Designing a nanobody against a response regulator receiver protein

The target was a response regulator receiver protein from Bacteroidales.

Target sequence: MGDVIDDRPLILVAEDNASNYLLIEILLKHTYRLIHAQNGREAVAFFQSHHPQLILMDIKMPEMNGYEATSEIRKSSADIPIIAVTAYAFTEDEKRILENGFNGYLSKPIKAQTLLQKIKEFLN

Starting nanobody, numbered sequentially rather than by an antibody scheme: EVQLQESGGGLVQAGGSLRLSCAASGRTSSVYGMGWFRQAPGKEREFVAEIYLNYDITYYADSVKGRFTISRDNAKNTVYLQMNSLKPEDTAVYYCAALDRRLRDYAYWGQGTQVTVSS

The two are predicted to dock like this:
Amino acid sequence: MGDVIDDRPLILVAEDNASNYLLIEILLKHTYRLIHAQNGREAVAFFQSHHPQLILMDIKMPEMNGYEATSEIRKSSADIPIIAVTAYAFTEDEKRILENGFNGYLSKPIKAQTLLQKIKEFLN
Amino acid sequence: EVQLQESGGGLVQAGGSLRLSCAASGRTSSVYGMGWFRQAPGKEREFVAEIYLNYDITYYADSVKGRFTISRDNAKNTVYLQMNSLKPEDTAVYYCAALDRRLRDYAYWGQGTQVTVSS
Repeated sequence: MGDVIDDRPLILVAEDNASNYLLIEILLKHTYRLIHAQNGREAVAFFQSHHPQLILMDIKMPEMNGYEATSEIRKSSADIPIIAVTAYAFTEDEKRILENGFNGYLSKPIKAQTLLQKIKEFLN
Repeated sequence: EVQLQESGGGLVQAGGSLRLSCAASGRTSSVYGMGWFRQAPGKEREFVAEIYLNYDITYYADSVKGRFTISRDNAKNTVYLQMNSLKPEDTAVYYCAALDRRLRDYAYWGQGTQVTVSS
């Protein structure tokens, strides 16, 4: 048996909370390859060095938040899907998110069906 | 440290069923998932099924989906693999393994139990 090429899409997950990341990993690791950024700075750096096909970006992170990280990424990529992960679920939050460079959003607590469905919407 | 003890292996005819058990003991509070792997002679160990203890989430290899079911008792220290519609290609040593929260990987392994499916 020769080497197996893993051609599953690479998803960058920007999440500073270890328990939240563990849940995302549990839900996604059998379908996608994952790389974990623990803050916005790492998210920008890993985007540049690993070329993911989609980004799950927590909005609230210390120092460089999800809006700031997304703004940096959009300087070099208009097209990569970025899905915001947020504790806020009110209608005005969605409009603000989509106007600030995100392609969609997920509310916490993350549900498996919703997460998988949203990712499939943008990965084709 | 976590110790894993498999049981339930044996010889069964094709089309038959077996149920494997894996009892976990020791410092199990760091265990967040458990799984089953198998290894046939001369082949690499392969994933069979896993269950995440706090989320009621299960995954299966394509080769066993629909035939095997992983489950656990309410005490969370024993997992089971119900193997139905067994085929000769299911013949292997089956290993229980446990996911460690700190390492986020399978850190603990049982000694294995032999399953032999005769044609």

All structures and changes in binding described here came from computation, not from experiment.

The first variant combined Y59W+R101L, in the binder's CDR2 and CDR3 respectively. The starting design could not be placed reliably on the target, so what Tyr59 and Arg101 touched was unknown. Predicted binding was about the same, and the start remained the running best. The variant did adopt a defined pose, in which Trp59 hydrogen-bonded to the backbone of target Ile26 and lay against target His30, while Leu101 grazed target Leu22. These contacts did not explain the lack of a gain.

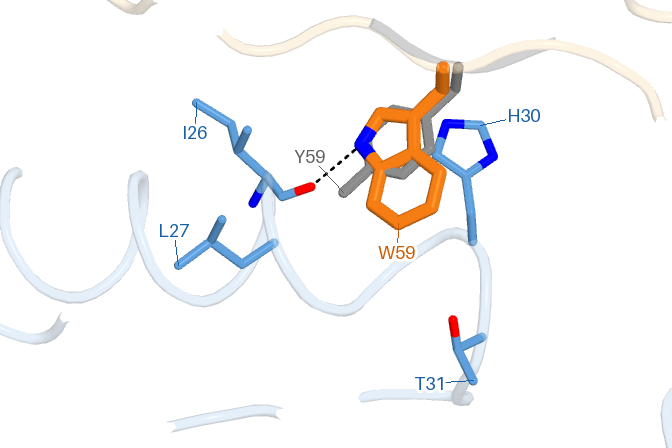
Y59W is shown near target Ile26, Leu27, His30 and Thr31, with the old side chain gray, the new one orange and the target's residues blue. Each close-up shows one of several predicted models, with close polar atoms joined by dashes; the text goes by what most predictions agree on, which may be fewer bonds.

Y32F+Y59I, again made on the start, removed a hydroxyl in CDR1 and replaced the CDR2 ring with a branched aliphatic group. Neither tyrosine had known contacts. The pair was predicted to weaken binding and was dropped. No reliable pose emerged to show which swap was responsible.

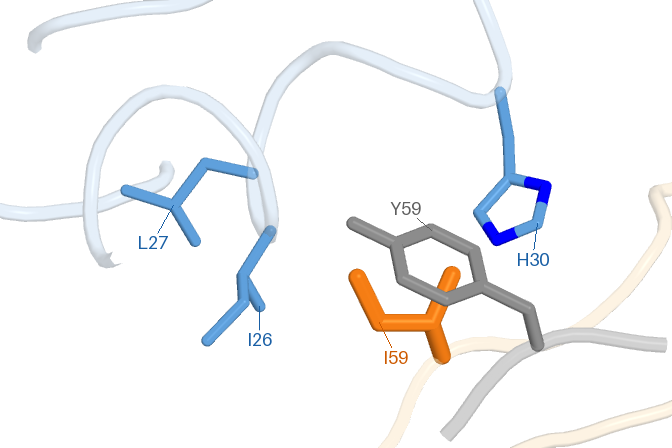
Y59I is shown with target Ile26, Leu27 and His30.

Y55S+Y59T exchanged two CDR2 tyrosines, whose partners were unknown, for small hydroxyl-bearing residues. This variant was expected to be a weaker binder than the start. Its placement was also uncertain, so the loss of aromatic surface was only a possible cause.

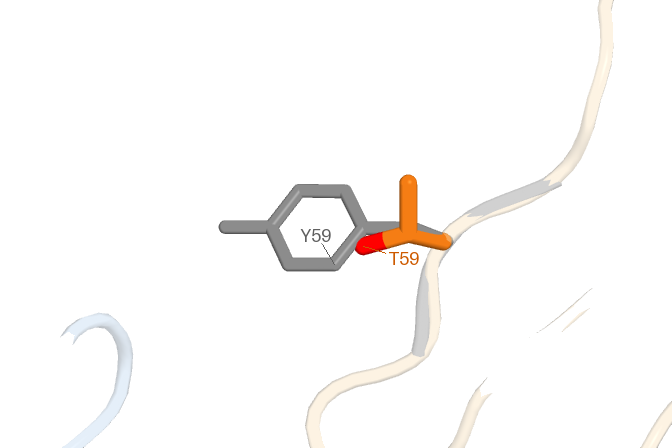
Y59T is shown with the old binder laid onto the new pose and no target residue close enough to draw.

E50L+L99Q replaced an acid in CDR2 with a hydrophobic residue, and a hydrophobic residue in CDR3 with an amide. Neither original had an assigned partner. Predicted binding was weaker than for the start, and there was no trustworthy structure to explain why.

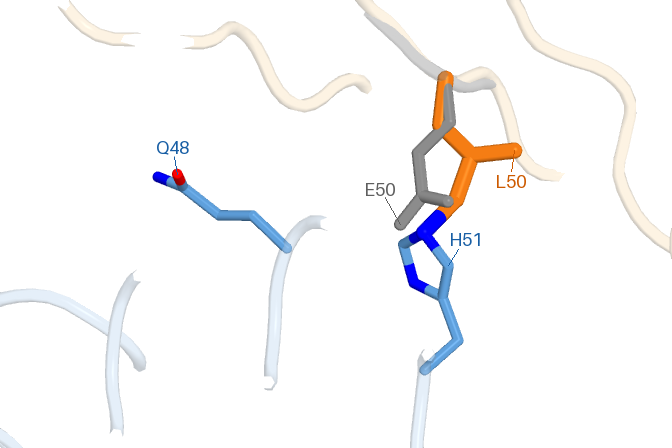
E50L is shown near target Gln48 and His51, with the old binder laid onto the new pose.

E50Q+Y59S neutralized the binder's Glu50 while preserving its size, and shortened Tyr59 to serine. The combination was predicted to be deleterious, and the start was retained. The pose stayed unresolved. Both variants lacking Glu50 had fared worse, hinting that its charge mattered, but each carried a second swap.

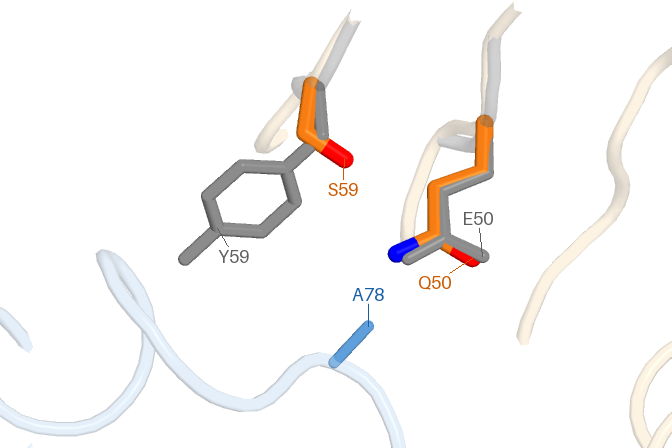
E50Q+Y59S is shown near target Ala78, with the old binder superimposed on the new pose.

L99E+R101L made CDR3 more negative by adding an acid and removing a base, at positions still without known contacts. Relative to the start, the modelled interface deteriorated. This variant could not be positioned with confidence either, leaving the cause open.

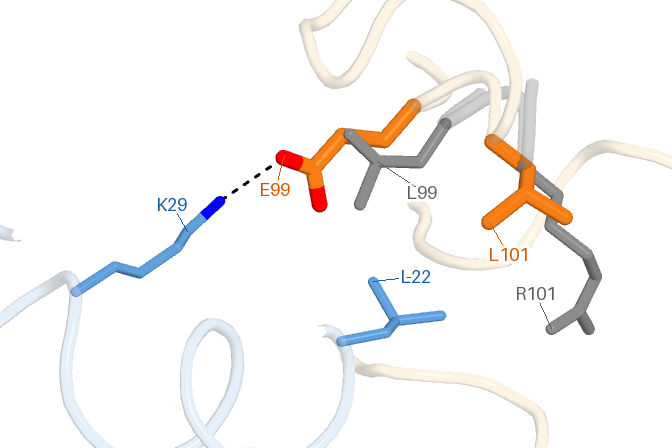
L99E+R101L is shown with target Leu22 and Lys29.

Y55W+L103I enlarged an aromatic residue in CDR2 and moved a side-chain branch in CDR3, where the old contacts were likewise unknown. Predicted binding was stronger, and this variant became the running best. In a now defined pose, Trp55 rested on Leu22, Leu23 and Ile26 of a target helix, whereas Ile103 made no lasting contact. A broad indole suits such an aliphatic patch, so Trp55 was the likelier contributor, although the swaps were not tested separately.

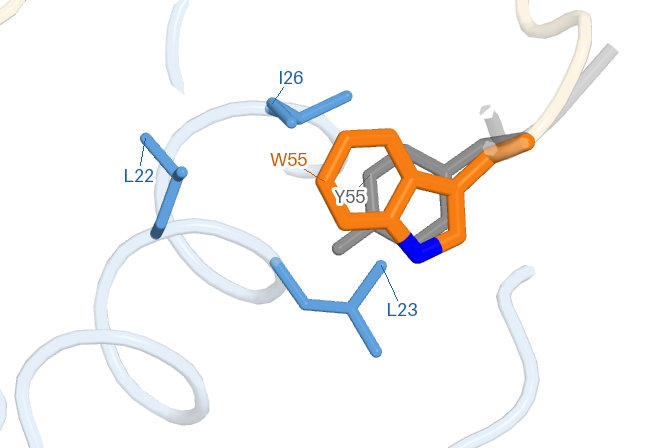
Y55W is shown with target Leu22, Leu23 and Ile26.

On that background came L53W+R104H. Binder Leu53, in CDR2, had no persistent contact, while Arg104, in CDR3, lay against target Tyr21 and Leu22 and formed a salt bridge with target Glu25. The pair was predicted to strengthen binding, and both swaps were carried forward. Trp53 found no steady partner. His104 nestled against target Tyr21, Leu22 and Glu25 and hydrogen-bonded to that glutamate. Elsewhere, binder Tyr32 gained a hydrogen bond to target Glu25, and binder Tyr52 lost one to target Lys29. The compact imidazole may have let Tyr32 share the carboxylate, repaying the lost salt bridge, though an indirect effect of Trp53 could not be excluded.

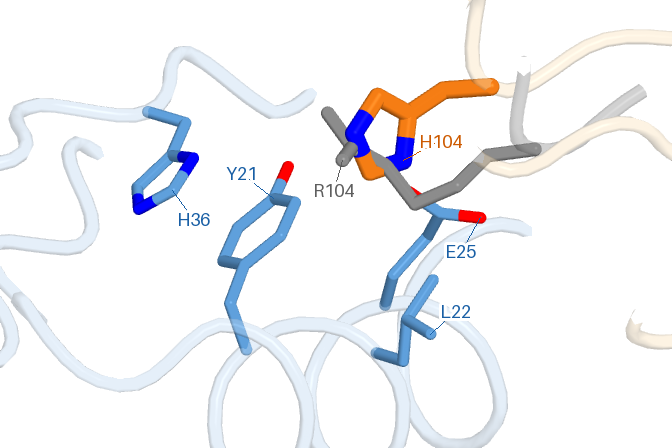
R104H is shown with target Tyr21, Leu22, Glu25 and His36.

W55F+R101L altered two binder residues at the aliphatic patch: Trp55 had covered target Leu22, Leu23 and Ile26, and Arg101 had leaned on Leu22. The change was predicted to be neutral and was not kept. Phe55 and Leu101 touched the same residues as their predecessors, although binder Tyr32 lost its contact with target Ile26. A phenyl ring could apparently stand in for the indole, and leucine for the hydrocarbon part of arginine, unless opposing effects had cancelled.

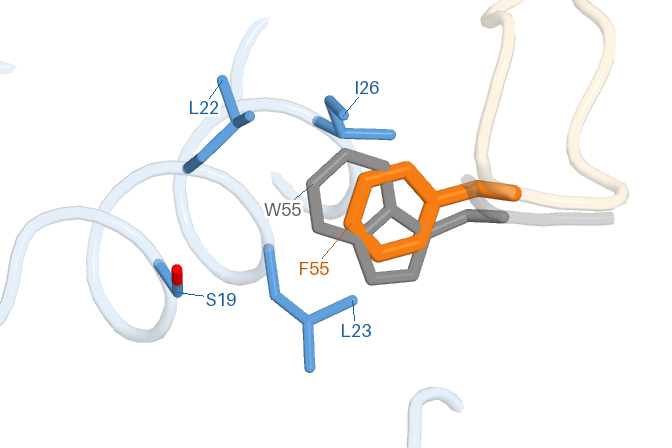
W55F is shown with target Ser19, Leu22, Leu23 and Ile26.

Next came Y32R+R101Y. Binder Tyr32 had sat against target Leu22 and Ile26 while hydrogen-bonding to Glu25, and binder Arg101 had touched the same leucine. Predicted binding was far weaker than for the running best, and the variant had no dependable pose. Arginine might have paired with the target's glutamate, but it probably made a poor substitute for a ring beside hydrophobic residues. Tyr101 could also have contributed.

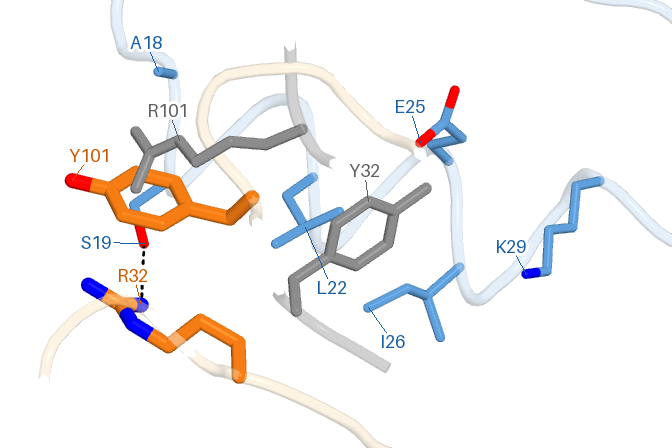
Y32R+R101Y is shown with target Ala18, Ser19, Leu22, Glu25, Ile26 and Lys29.

Y32L+W55N replaced two binder rings that both touched target Leu22 and Ile26, one with an aliphatic group and the other with a small amide. The modelled interface deteriorated sharply, and the running best stood. No new contacts could be assigned. Asparagine seemed ill suited to covering a hydrophobic patch, but this variant could not separate its effect from that of losing Tyr32.

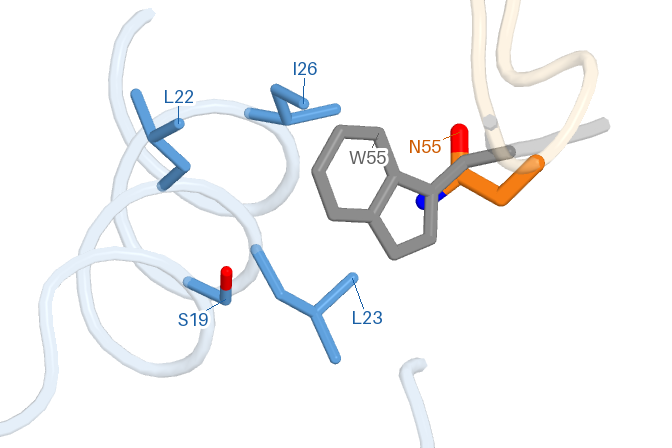
W55N is shown with target Ser19, Leu22, Leu23 and Ile26, with the variant laid onto the earlier design's pose.

Y32L was then made alone, removing the ring that met target Leu22 and Ile26 and the hydroxyl that bonded to target Glu25. This swap was predicted to be strongly deleterious and was discarded. Once more the binder lacked a reliable placement. Replacing Tyr32 was thus sufficient for a large loss even with Trp55 present. Hydrophobicity alone did not appear to satisfy this position, which probably needed the ring's shape, the hydrogen bond or both.

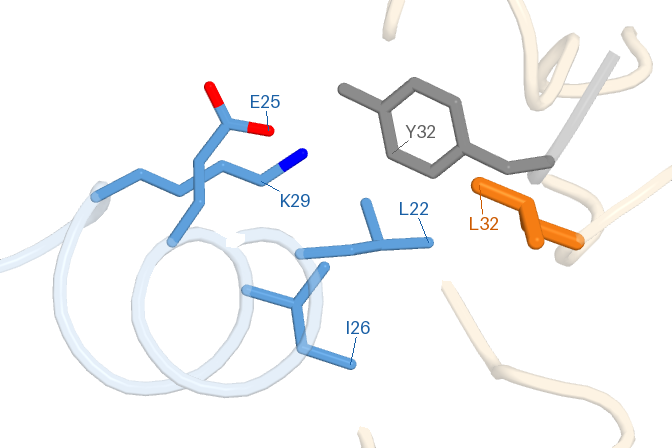
Y32L is shown with target Leu22, Glu25, Ile26 and Lys29.

The next variant carried Y59W by itself. In the running best, Tyr59 hydrogen-bonded to the backbone of target Ile26 and rested against target His30. The variant was expected to be a stronger binder and became the running best. Trp59 preserved those interactions and also reached target Leu27, suggesting that the indole added hydrophobic coverage while still supplying a hydrogen-bond donor. The same swap had brought no gain in the first variant, perhaps because R101L offset it or because the swaps adopted since were absent.

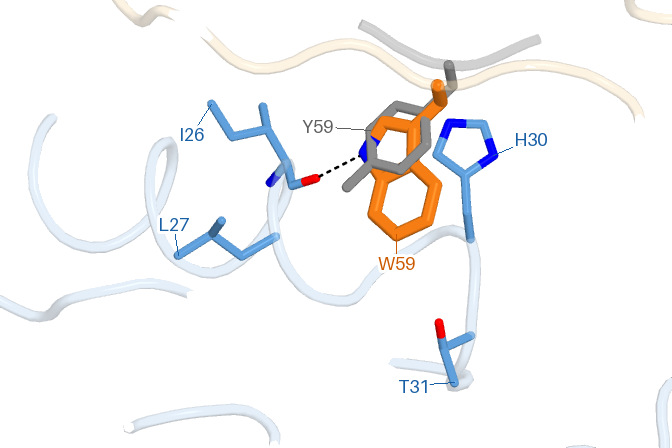
Y59W is shown with target Ile26, Leu27, His30 and Thr31.

W55Y+I103G restored the binder's original tyrosine where Trp55 had touched target Leu22, Leu23 and Ile26, and removed the side chain of Ile103, which had no stable partner on the target. The pair was predicted to weaken binding and was set aside. Tyr55 still met target Leu23 and Ile26 but no longer Leu22, and Gly103 made no lasting contact. Since phenylalanine had spanned the patch, ring size alone was an unlikely explanation. The tyrosine hydroxyl may have shifted the ring, or glycine may have loosened CDR3.

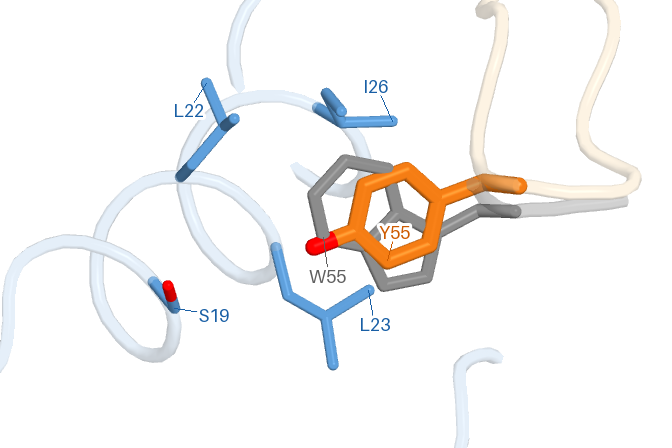
W55Y is shown with target Ser19, Leu22, Leu23 and Ile26.

L99R+H104G changed two CDR3 residues. Leu99 had only brushed target Lys29, whereas His104 had contacted target Tyr21, Leu22 and Glu25, with a hydrogen bond to the glutamate. Predicted binding was much weaker, and neither swap was kept. Arg99 formed a salt bridge with target Glu25 but brought its positive charge close to target Lys29. Gly103 had no steady contact, and binder Tyr32 lost its hydrogen bond to Glu25. The new salt bridge presumably could not make up for the repulsion, lost packing and lost hydrogen bonds.

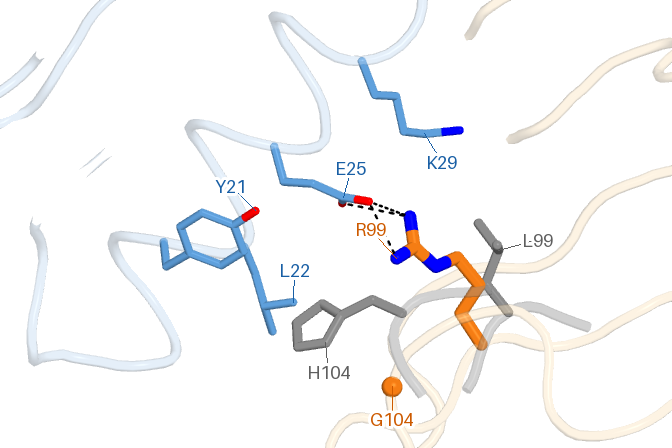
L99R+H104G is shown with target Tyr21, Leu22, Glu25 and Lys29.

The best design overall carried L53W+Y55W+Y59W+L103I+R104H. It was expected to be a far stronger binder than the start, and its interface was predicted with moderate confidence.

Final sequence: EVQLQESGGGLVQAGGSLRLSCAASGRTSSVYGMGWFRQAPGKEREFVAEIYWNWDITWYADSVKGRFTISRDNAKNTVYLQMNSLKPEDTAVYYCAALDRRIHDYAYWGQGTQVTVSS

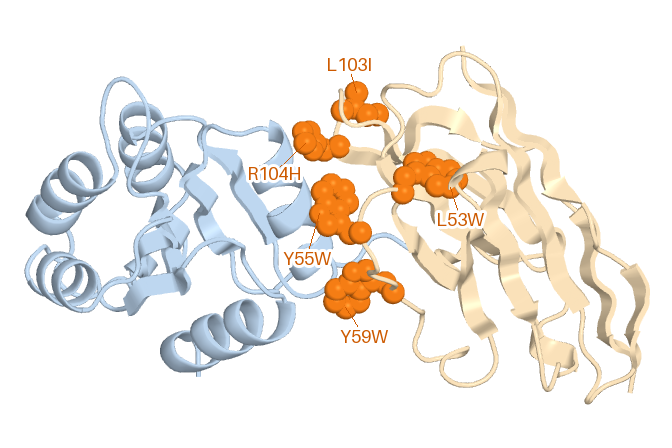
The whole final complex is shown with the target pale blue, the binder pale orange and the side chains that differ from the start as orange spheres.

The predictions favored a binder that covered the target's helical patch of Leu22, Leu23, Ile26 and Leu27 with aromatic side chains while hydrogen-bonding along its edge. The clearest evidence, from single swaps, supported tyrosine at binder position 32, where it joined the patch to target Glu25, and tryptophan at 59, where it combined a backbone hydrogen bond with contact to target Leu27 and His30. Paired swaps suggested tryptophan or phenylalanine at binder position 55 and histidine at 104, beside target Tyr21, Leu22 and Glu25. Position 101 appeared to accept arginine or leucine, and positions 53 and 103 had no evident direct role.

Unchanged binder residues completed the modelled interface. Tyr52 met target Ile26, Ile57 met target Ile26 and Leu27, and framework Phe47 lay against target His30. Binder Glu50 formed a salt bridge with target Lys29 and a hydrogen bond with target His30, which argued for keeping an acid there. The predictions disfavored replacing the binder's Tyr32 with leucine and, on the less certain evidence of paired swaps, arginine at 32, small polar residues at 55 or 59, glycine at 103 or 104, and a positive charge at 99 next to the target's Lys29.